# Reshaping a minibinder against shikimate kinase

The starting design was a 68-residue minibinder that met its target, shikimate kinase from an unclassified Bacteroidota, mainly through two helices. All structures and binding calls here came from prediction rather than measurement.

Target: MNDNIFLIGYMGSGKTTLGLKIANQLNRKFIDLDQEIENREGKSITEIFETIGEEGFRKIERKYLLKVLEEKESIIALGGGTPCFFDNMELINKNNCTVYLKVSAFIIQQRLEKEVENRPILNNMTAPEMMEFIQQQIGEREKYYLKSNIINDGNSLNELIKIIQIN

Starting design: MTYLLKLKFPDKNGKEVIVEFELSSKDPKEAIRKAFKLFLKAAKLSKSNSIFDYFFYFLRRFLRRLKQ

Computed backbone of the complex, before any changes:
Amino acid sequence: MNDNIFLIGYMGSGKTTLGLKIANQLNRKFIDLDQEIENREGKSITEIFETIGEEGFRKIERKYLLKVLEEKESIIALGGGTPCFFDNMELINKNNCTVYLKVSAFIIQQRLEKEVENRPILNNMTAPEMMEFIQQQIGEREKYYLKSNIINDGNSLNELIKIIQIN
Amino acid sequence: MTYLLKLKFPDKNGKEVIVEFELSSKDPKEAIRKAFKLFLKAAKLSKSNSIFDYFFYFLRRFLRRLKQ
């Protein structure tokens, strides 16, 4: 109960939505690292990428990860790439609980399309390309995600919270 | 409404490539499809593995602006 809970997973895995529900049920603070970065930098992550590129963004991301690691009893959602850079997973795992939200590429693509008013954003020619790319990228990143203490694949919120509280 | 997107990434040799892309809000689905094709091409040409993270950050920002 002394540790933070870090939510890990690909973009669209539900880290923010599930994180807010967990935080509310456990009466803990919720932090979205991407939102923290944008708030503290005063600009969007898109603008950061455009200005200083990938390496610059990953250094900024690590700076704010290190600050968030000083929190206590908080639920923290990471960006999809955050676990994959530097020694970030090792640092997080030292004193914190980590939860990988494993979600299929199909569900991730469905969630992306919901953001455009429940209508497909891709046509018959580009939708398979998006699916394949999501699958490939999850496959390349999963070695980092699987370093998590808990792997959540299809559990209900209540089941996940029980698992978190035992660990 | 028109957005000018500047995509900056290292190619396979580490050389910086800059691509500018114009997006229109008149047909948001087609704008997103064009952006996806651009980002997919960039990901194949780049040594960076963050190009698609950038695409998703851009996509969410673009969609938020359309909801006004």

Binder helix 1 lay along the target's Ile121 loop and the helix bearing Met130 and Phe133. Helix 2 presented aromatic side chains to target Tyr10, Met11 and Phe49, while its Asp53 formed salt bridges with target Arg58 and Arg141. A loop and a strand added hydrogen bonds. Every replacement below was made in the binder.

## Helix 2 and its surroundings

With serine 48 to lysine and leucine 63 to arginine, the first mutant's predicted binding dropped relative to the start. Loop residue Ser48 had hydrogen-bonded to target Glu54, and Leu63 had rested against target Glu115 and Val116. Positive charges might seem suited to those glutamates, but the mutant could not be placed reliably.

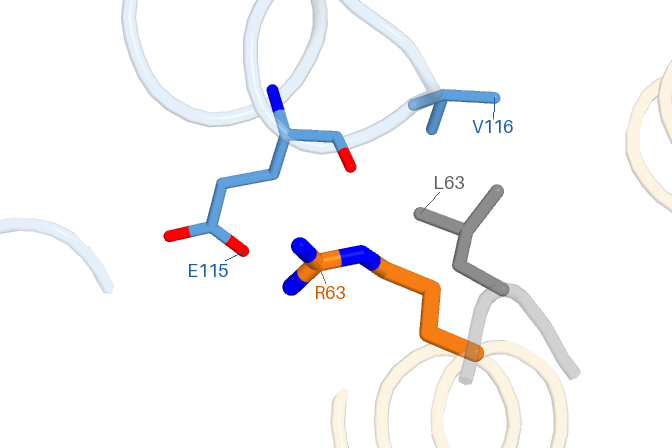
Leucine 63 to arginine near target Glu115 and Val116, with the old side chain gray, the new one orange and target residues blue. Only one of the repeated predictions is pictured each time, with dashes for its possible hydrogen bonds; the text counts only contacts that most of the models share.

Under serine 48 to methionine and phenylalanine 52 to leucine, predicted affinity went down sharply. Methionine lacks the hydroxyl that serine offered target Glu54, and leucine is smaller than the ring that had touched target Phe133 and Gln137. With no dependable pose, the cause remained open.

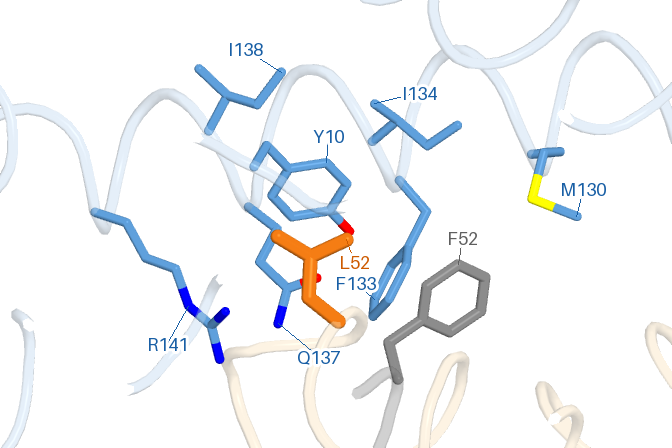
Phenylalanine 52 to leucine near target Phe133 and Gln137, with the mutant laid onto the earlier design's pose.

For lysine 29 to glutamate with serine 50 to arginine, the predicted binding outlook was strongly negative. Lys29 had sat near target Arg119, and Ser50 had hydrogen-bonded to target Glu54 and Arg58. The new pose was uncertain, but a bulky arginine may have crowded Arg58.

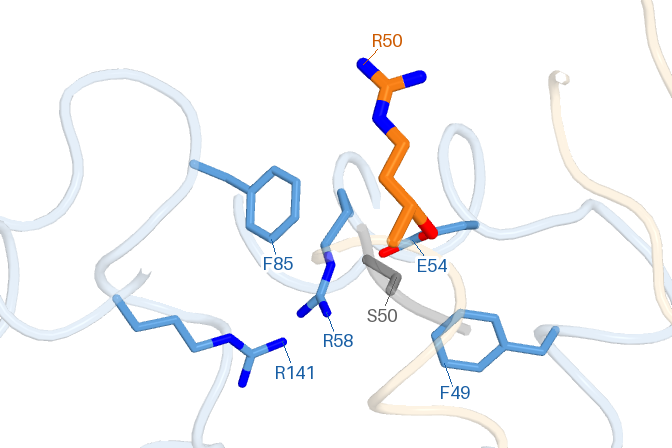
Serine 50 to arginine among target Phe49, Glu54, Arg58 and Arg141.

Given phenylalanine 52 to leucine and arginine 61 to aspartate, predicted binding rose, making this mutant the running best. Leu52 still touched target Phe133 and Gln137. Arg61 had merely leaned on target Ser44, whereas Asp61 hydrogen-bonded to Ser44 and Thr46, despite the like charge of target Glu38 nearby. Binder Arg60 gained a salt bridge to Glu38, and the Phe58 backbone bonded to target Thr46.

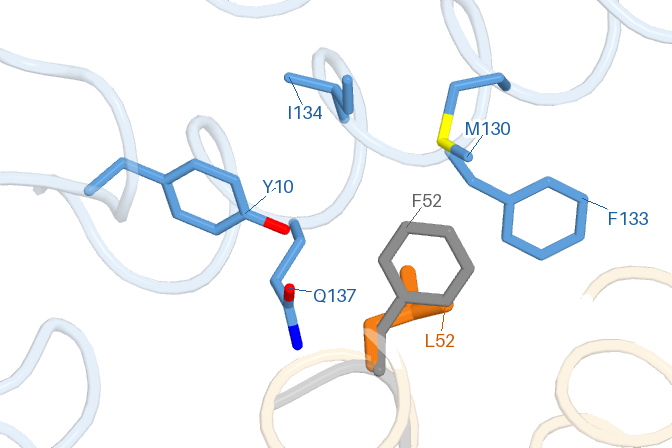
Phenylalanine 52 to leucine beside target Tyr10, Phe133 and Gln137.

Under the reversal of leucine 52 to phenylalanine, predicted affinity held steady, and leucine stayed. Either side chain reached target Phe133 and Gln137. This suggested that Asp61 had supplied the preceding gain, and cast suspicion on Met48 in the second mutant.

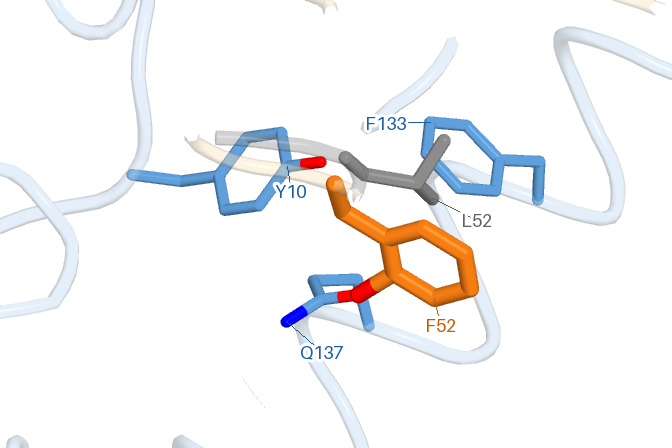
Leucine 52 to phenylalanine beside target Tyr10, Phe133 and Gln137.

## The strand and the helical faces

For lysine 8 to asparagine, the predicted outlook was positive, and the replacement joined the running best. On the strand, Lys8 had bonded to the backbone of target Thr51 and touched Gly53. Asn8 instead nestled against target Glu50 and bonded to its backbone. A short amide may hold that edge with less loss of freedom than a flexible lysine.

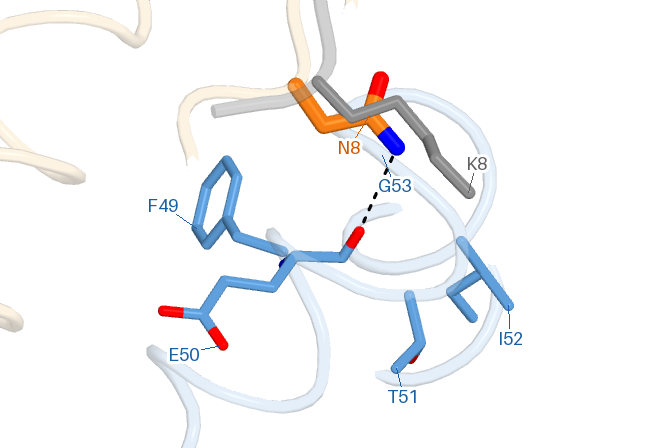
Lysine 8 to asparagine beside target Glu50, Thr51 and Gly53.

With lysine 37 to glutamate and serine 50 to aspartate, predicted binding dropped. Position 37, on helix 1, lost its salt bridge to target Glu129 and only grazed Thr126. Asp50 paired with target Arg58 and Arg141, but put negative charge beside Glu54, formerly serine's hydrogen-bond partner. Either replacement could have been responsible.

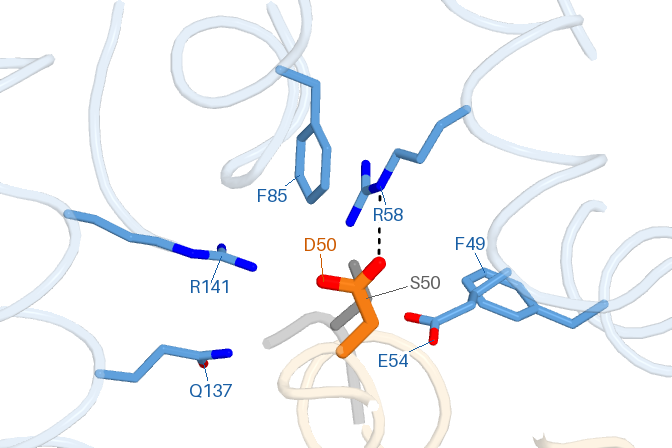
Serine 50 to aspartate among target Glu54, Arg58 and Arg141.

Under lysine 29 to glutamate alone, predicted affinity was about level, and the running best stood. A hydrogen bond to the backbone of target Pro120 gave way to simple contact with Arg119 and Pro120. That tolerance made Arg50 the likelier culprit in the third mutant.

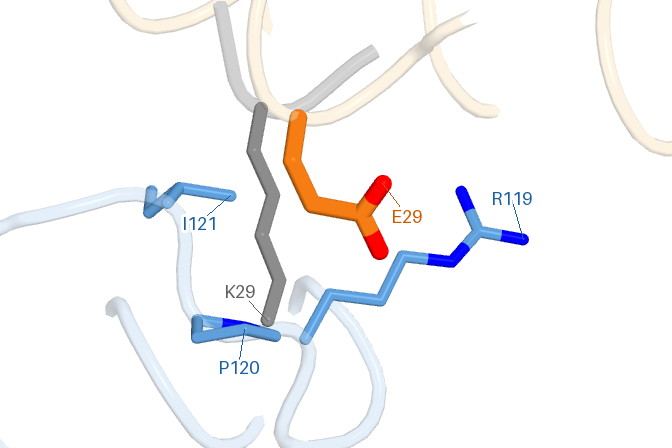
Lysine 29 to glutamate near target Arg119, Pro120 and Ile121.

For phenylalanine 36 to tyrosine with serine 50 to glutamate, the predicted outlook was much poorer. The helix 1 ring kept target Met130 but traded Glu129 and Phe133 for Leu122 and Met125. Glu50, like aspartate before it, reached target Arg58 and Arg141 while facing the like charge of Glu54. Serine's neutral hydroxyl, able to donate and accept hydrogen bonds, may suit these mixed charges better, though it was never replaced alone.

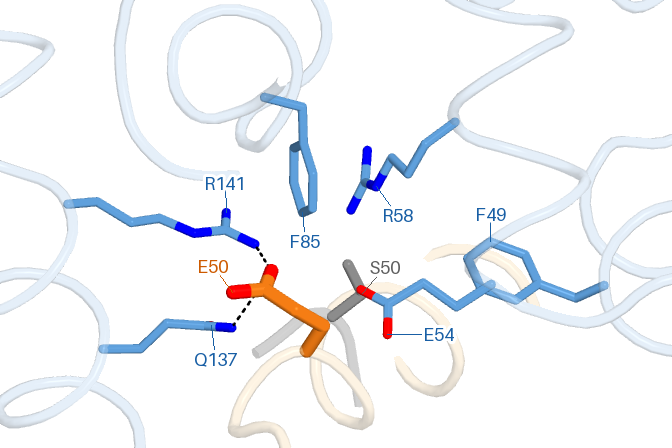
Serine 50 to glutamate among target Glu54, Arg58 and Arg141.

## The first half of helix 2

Given tyrosine 54 to lysine, predicted binding stayed level, so tyrosine was kept. Lysine preserved the ring's contact with target Phe49 and added a salt bridge to target Glu54. That perhaps offset binder Asn8 losing its hold on target Glu50.

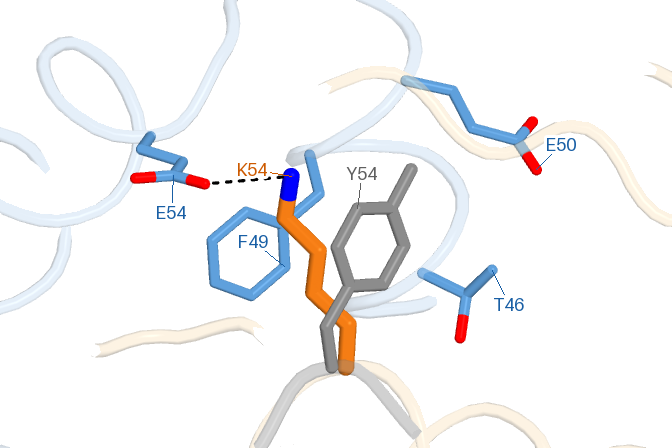
Tyrosine 54 to lysine near target Phe49, Glu50 and Glu54.

Under leucine 52 to methionine and phenylalanine 58 to tyrosine, predicted affinity went up, and both entered the running best. Leu52 had touched target Tyr10, Phe133, Ile134 and Gln137, while Met52 kept only Phe133. Tyr58 retained the backbone bond to target Thr46. Binder Lys29 and Leu63 gained contact with target Ile121, hinting at a subtle reseating, but neither replacement could be credited separately.

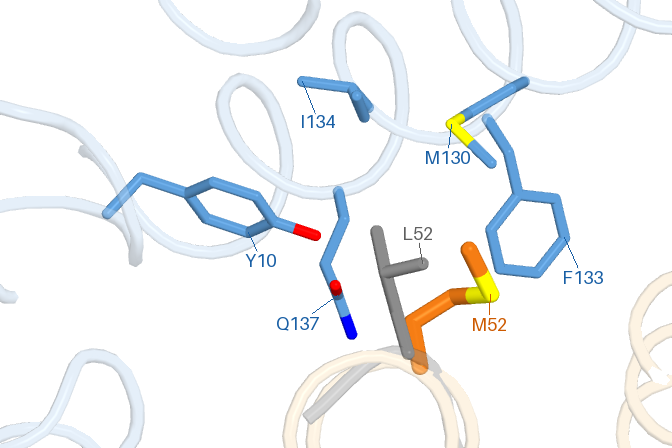
Leucine 52 to methionine among target Tyr10, Phe133, Ile134 and Gln137.

For aspartate 53 to glutamate, the predicted outlook was strongly negative. The longer acid still paired with target Arg58 and Arg141, and also reached Met11 and the Gly81 backbone. Binder Asn8 lost target Glu50, but the lysine 54 mutant had tolerated that, so the contacts left the decline largely unexplained.

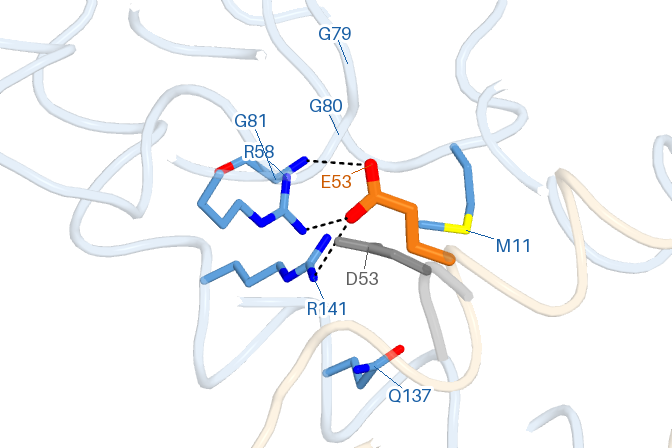
Aspartate 53 to glutamate among target Met11, Arg58, Gly81 and Arg141.

With tyrosine 54 to isoleucine, predicted binding dropped steeply. Tyrosine had spanned target Phe49 and Glu50; isoleucine touched only Phe49, and binder Asn8 again let go. Since lysine was tolerated, this position may need reach and a polar tip more than a ring.

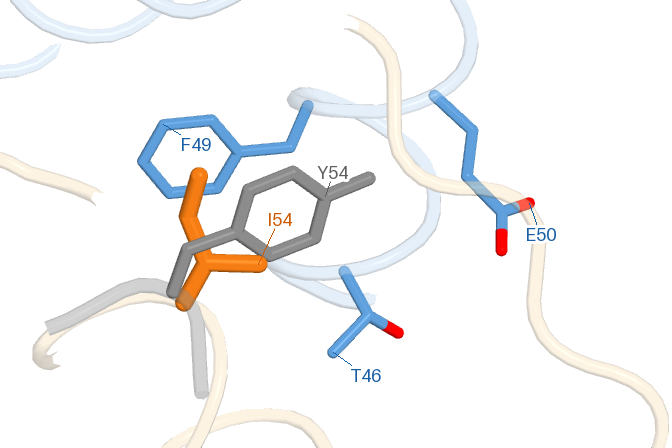
Tyrosine 54 to isoleucine near target Thr46, Phe49 and Glu50.

Under methionine 52 to leucine and aspartate 53 to glutamate, predicted affinity fell far below the running best. Leu52 added target Ile134 to its Phe133 contact, and Glu53 kept the arginine pairing, but binder Phe36 and Lys37 lost target Glu129. Restoring leucine did not rescue the glutamate.

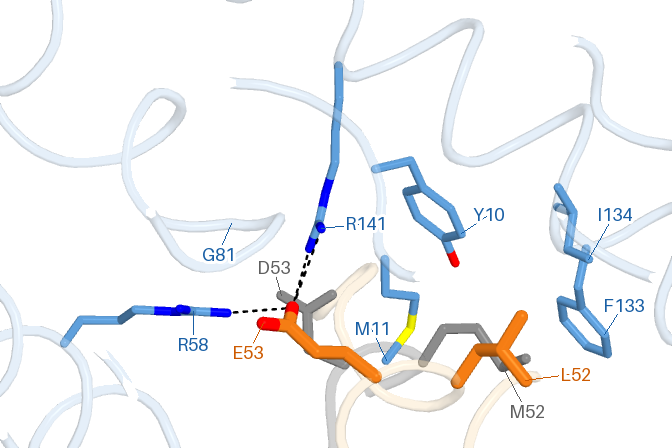
Methionine 52 to leucine and aspartate 53 to glutamate near target Arg58, Phe133, Ile134 and Arg141.

For lysine 37 to arginine with aspartate 53 to glutamate, the predicted outlook was neutral, leaving the running best unchanged. Arg37 gave up the salt bridge to target Glu129 and just brushed Thr126. Glu53 still held target Arg58 and Arg141, though close to target Glu61. The contacts did not explain why glutamate was tolerated here.

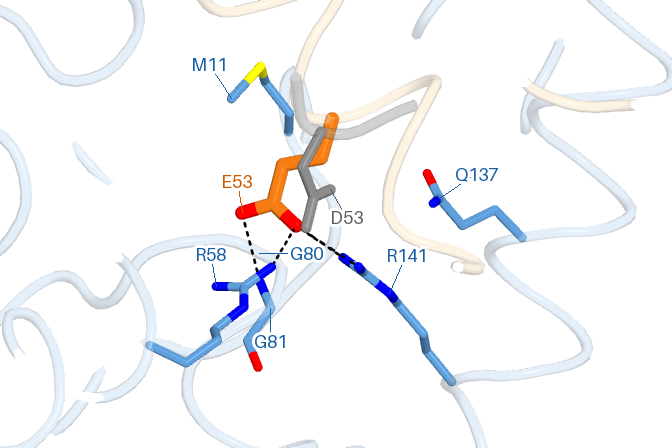
Aspartate 53 to glutamate among target Arg58, Gly81 and Arg141.

## The loop and the interface margins

Given asparagine 49 to aspartate and lysine 67 to arginine, predicted binding dropped. Loop position 49 kept its backbone bonds to target Gln137 and Arg141 but lost those made by its side chain. Arg67, at the end of helix 2, only skimmed target Glu115, where lysine had no lasting partner. The lost amide was the likelier cause, though it was not isolated.

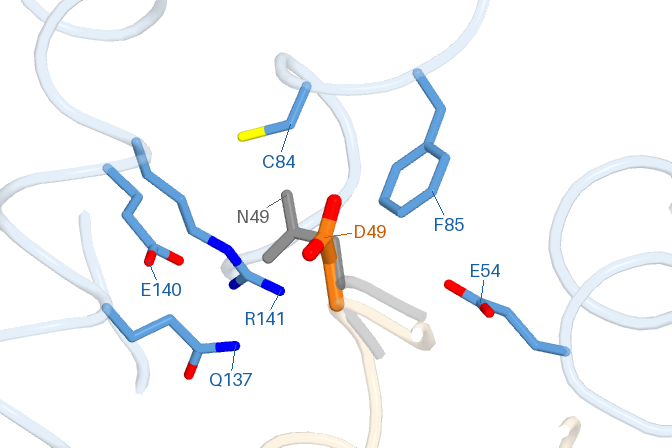
Asparagine 49 to aspartate near target Gln137, Glu140 and Arg141.

Under alanine 35 to glutamine, predicted affinity went down sharply. Neither side chain made lasting contact with the target, yet binder Lys6 and Asn8 lost target Glu50. The larger residue may have disturbed how helix 1 fitted into the binder's own fold.

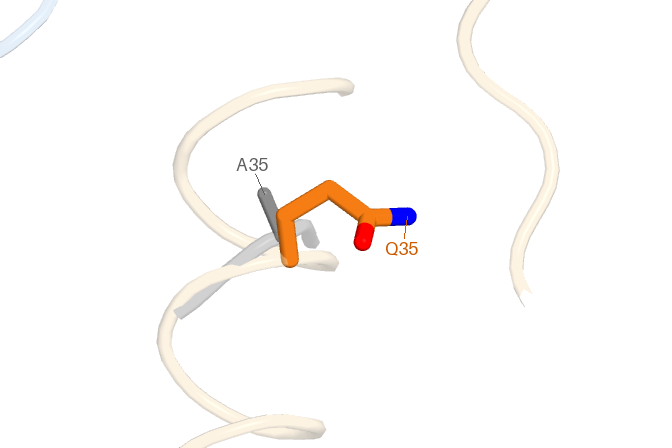
Alanine 35 to glutamine, with no target residue close enough to be drawn.

## What this target wants from a binder

The overall best carried lysine 8 to asparagine, phenylalanine 52 to methionine, phenylalanine 58 to tyrosine and arginine 61 to aspartate. It had a confidently modelled interface and was predicted to bind far better than the start.

Final design: MTYLLKLNFPDKNGKEVIVEFELSSKDPKEAIRKAFKLFLKAAKLSKSNSIMDYFFYYLRDFLRRLKQ

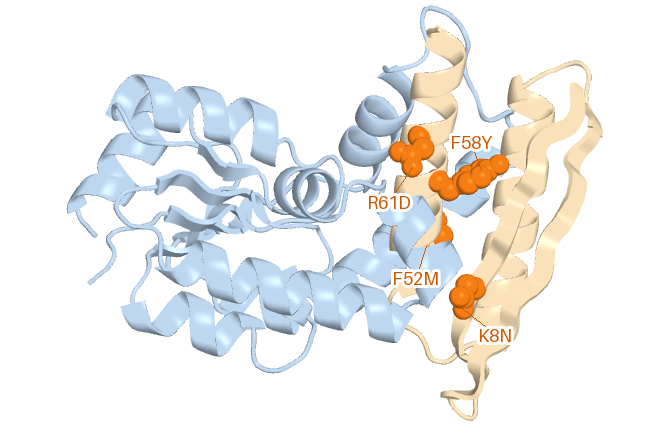
The final complex, with the target pale blue, the binder pale orange and side chains that differ from the start as orange spheres.

The predictions favored short polar side chains at the binder's anchors: Asn8 on the backbone of target Phe49 and Glu50, Ser48 at Glu54, Ser50 between Glu54 and Arg58, Asn49 at Gln137 and Arg141, and Asp61 at Ser44 and Thr46. Aspartate was the dependable choice at position 53, facing target Arg58 and Arg141.

They also favored a hydrophobic residue at 52 against target Phe133, and a long, polar-tipped one at 54 over target Phe49. Binder Phe36, Phe55 and Phe56 covered target Met130, and Tyr57 reached Met11 and Asp34, though none of these was tested alone.

The replacements to avoid, by these predictions, were isoleucine at 54, glutamine at 35, glutamate at 53 unless accompanied by Arg37, and probably longer side chains at 48 or charged ones at 50.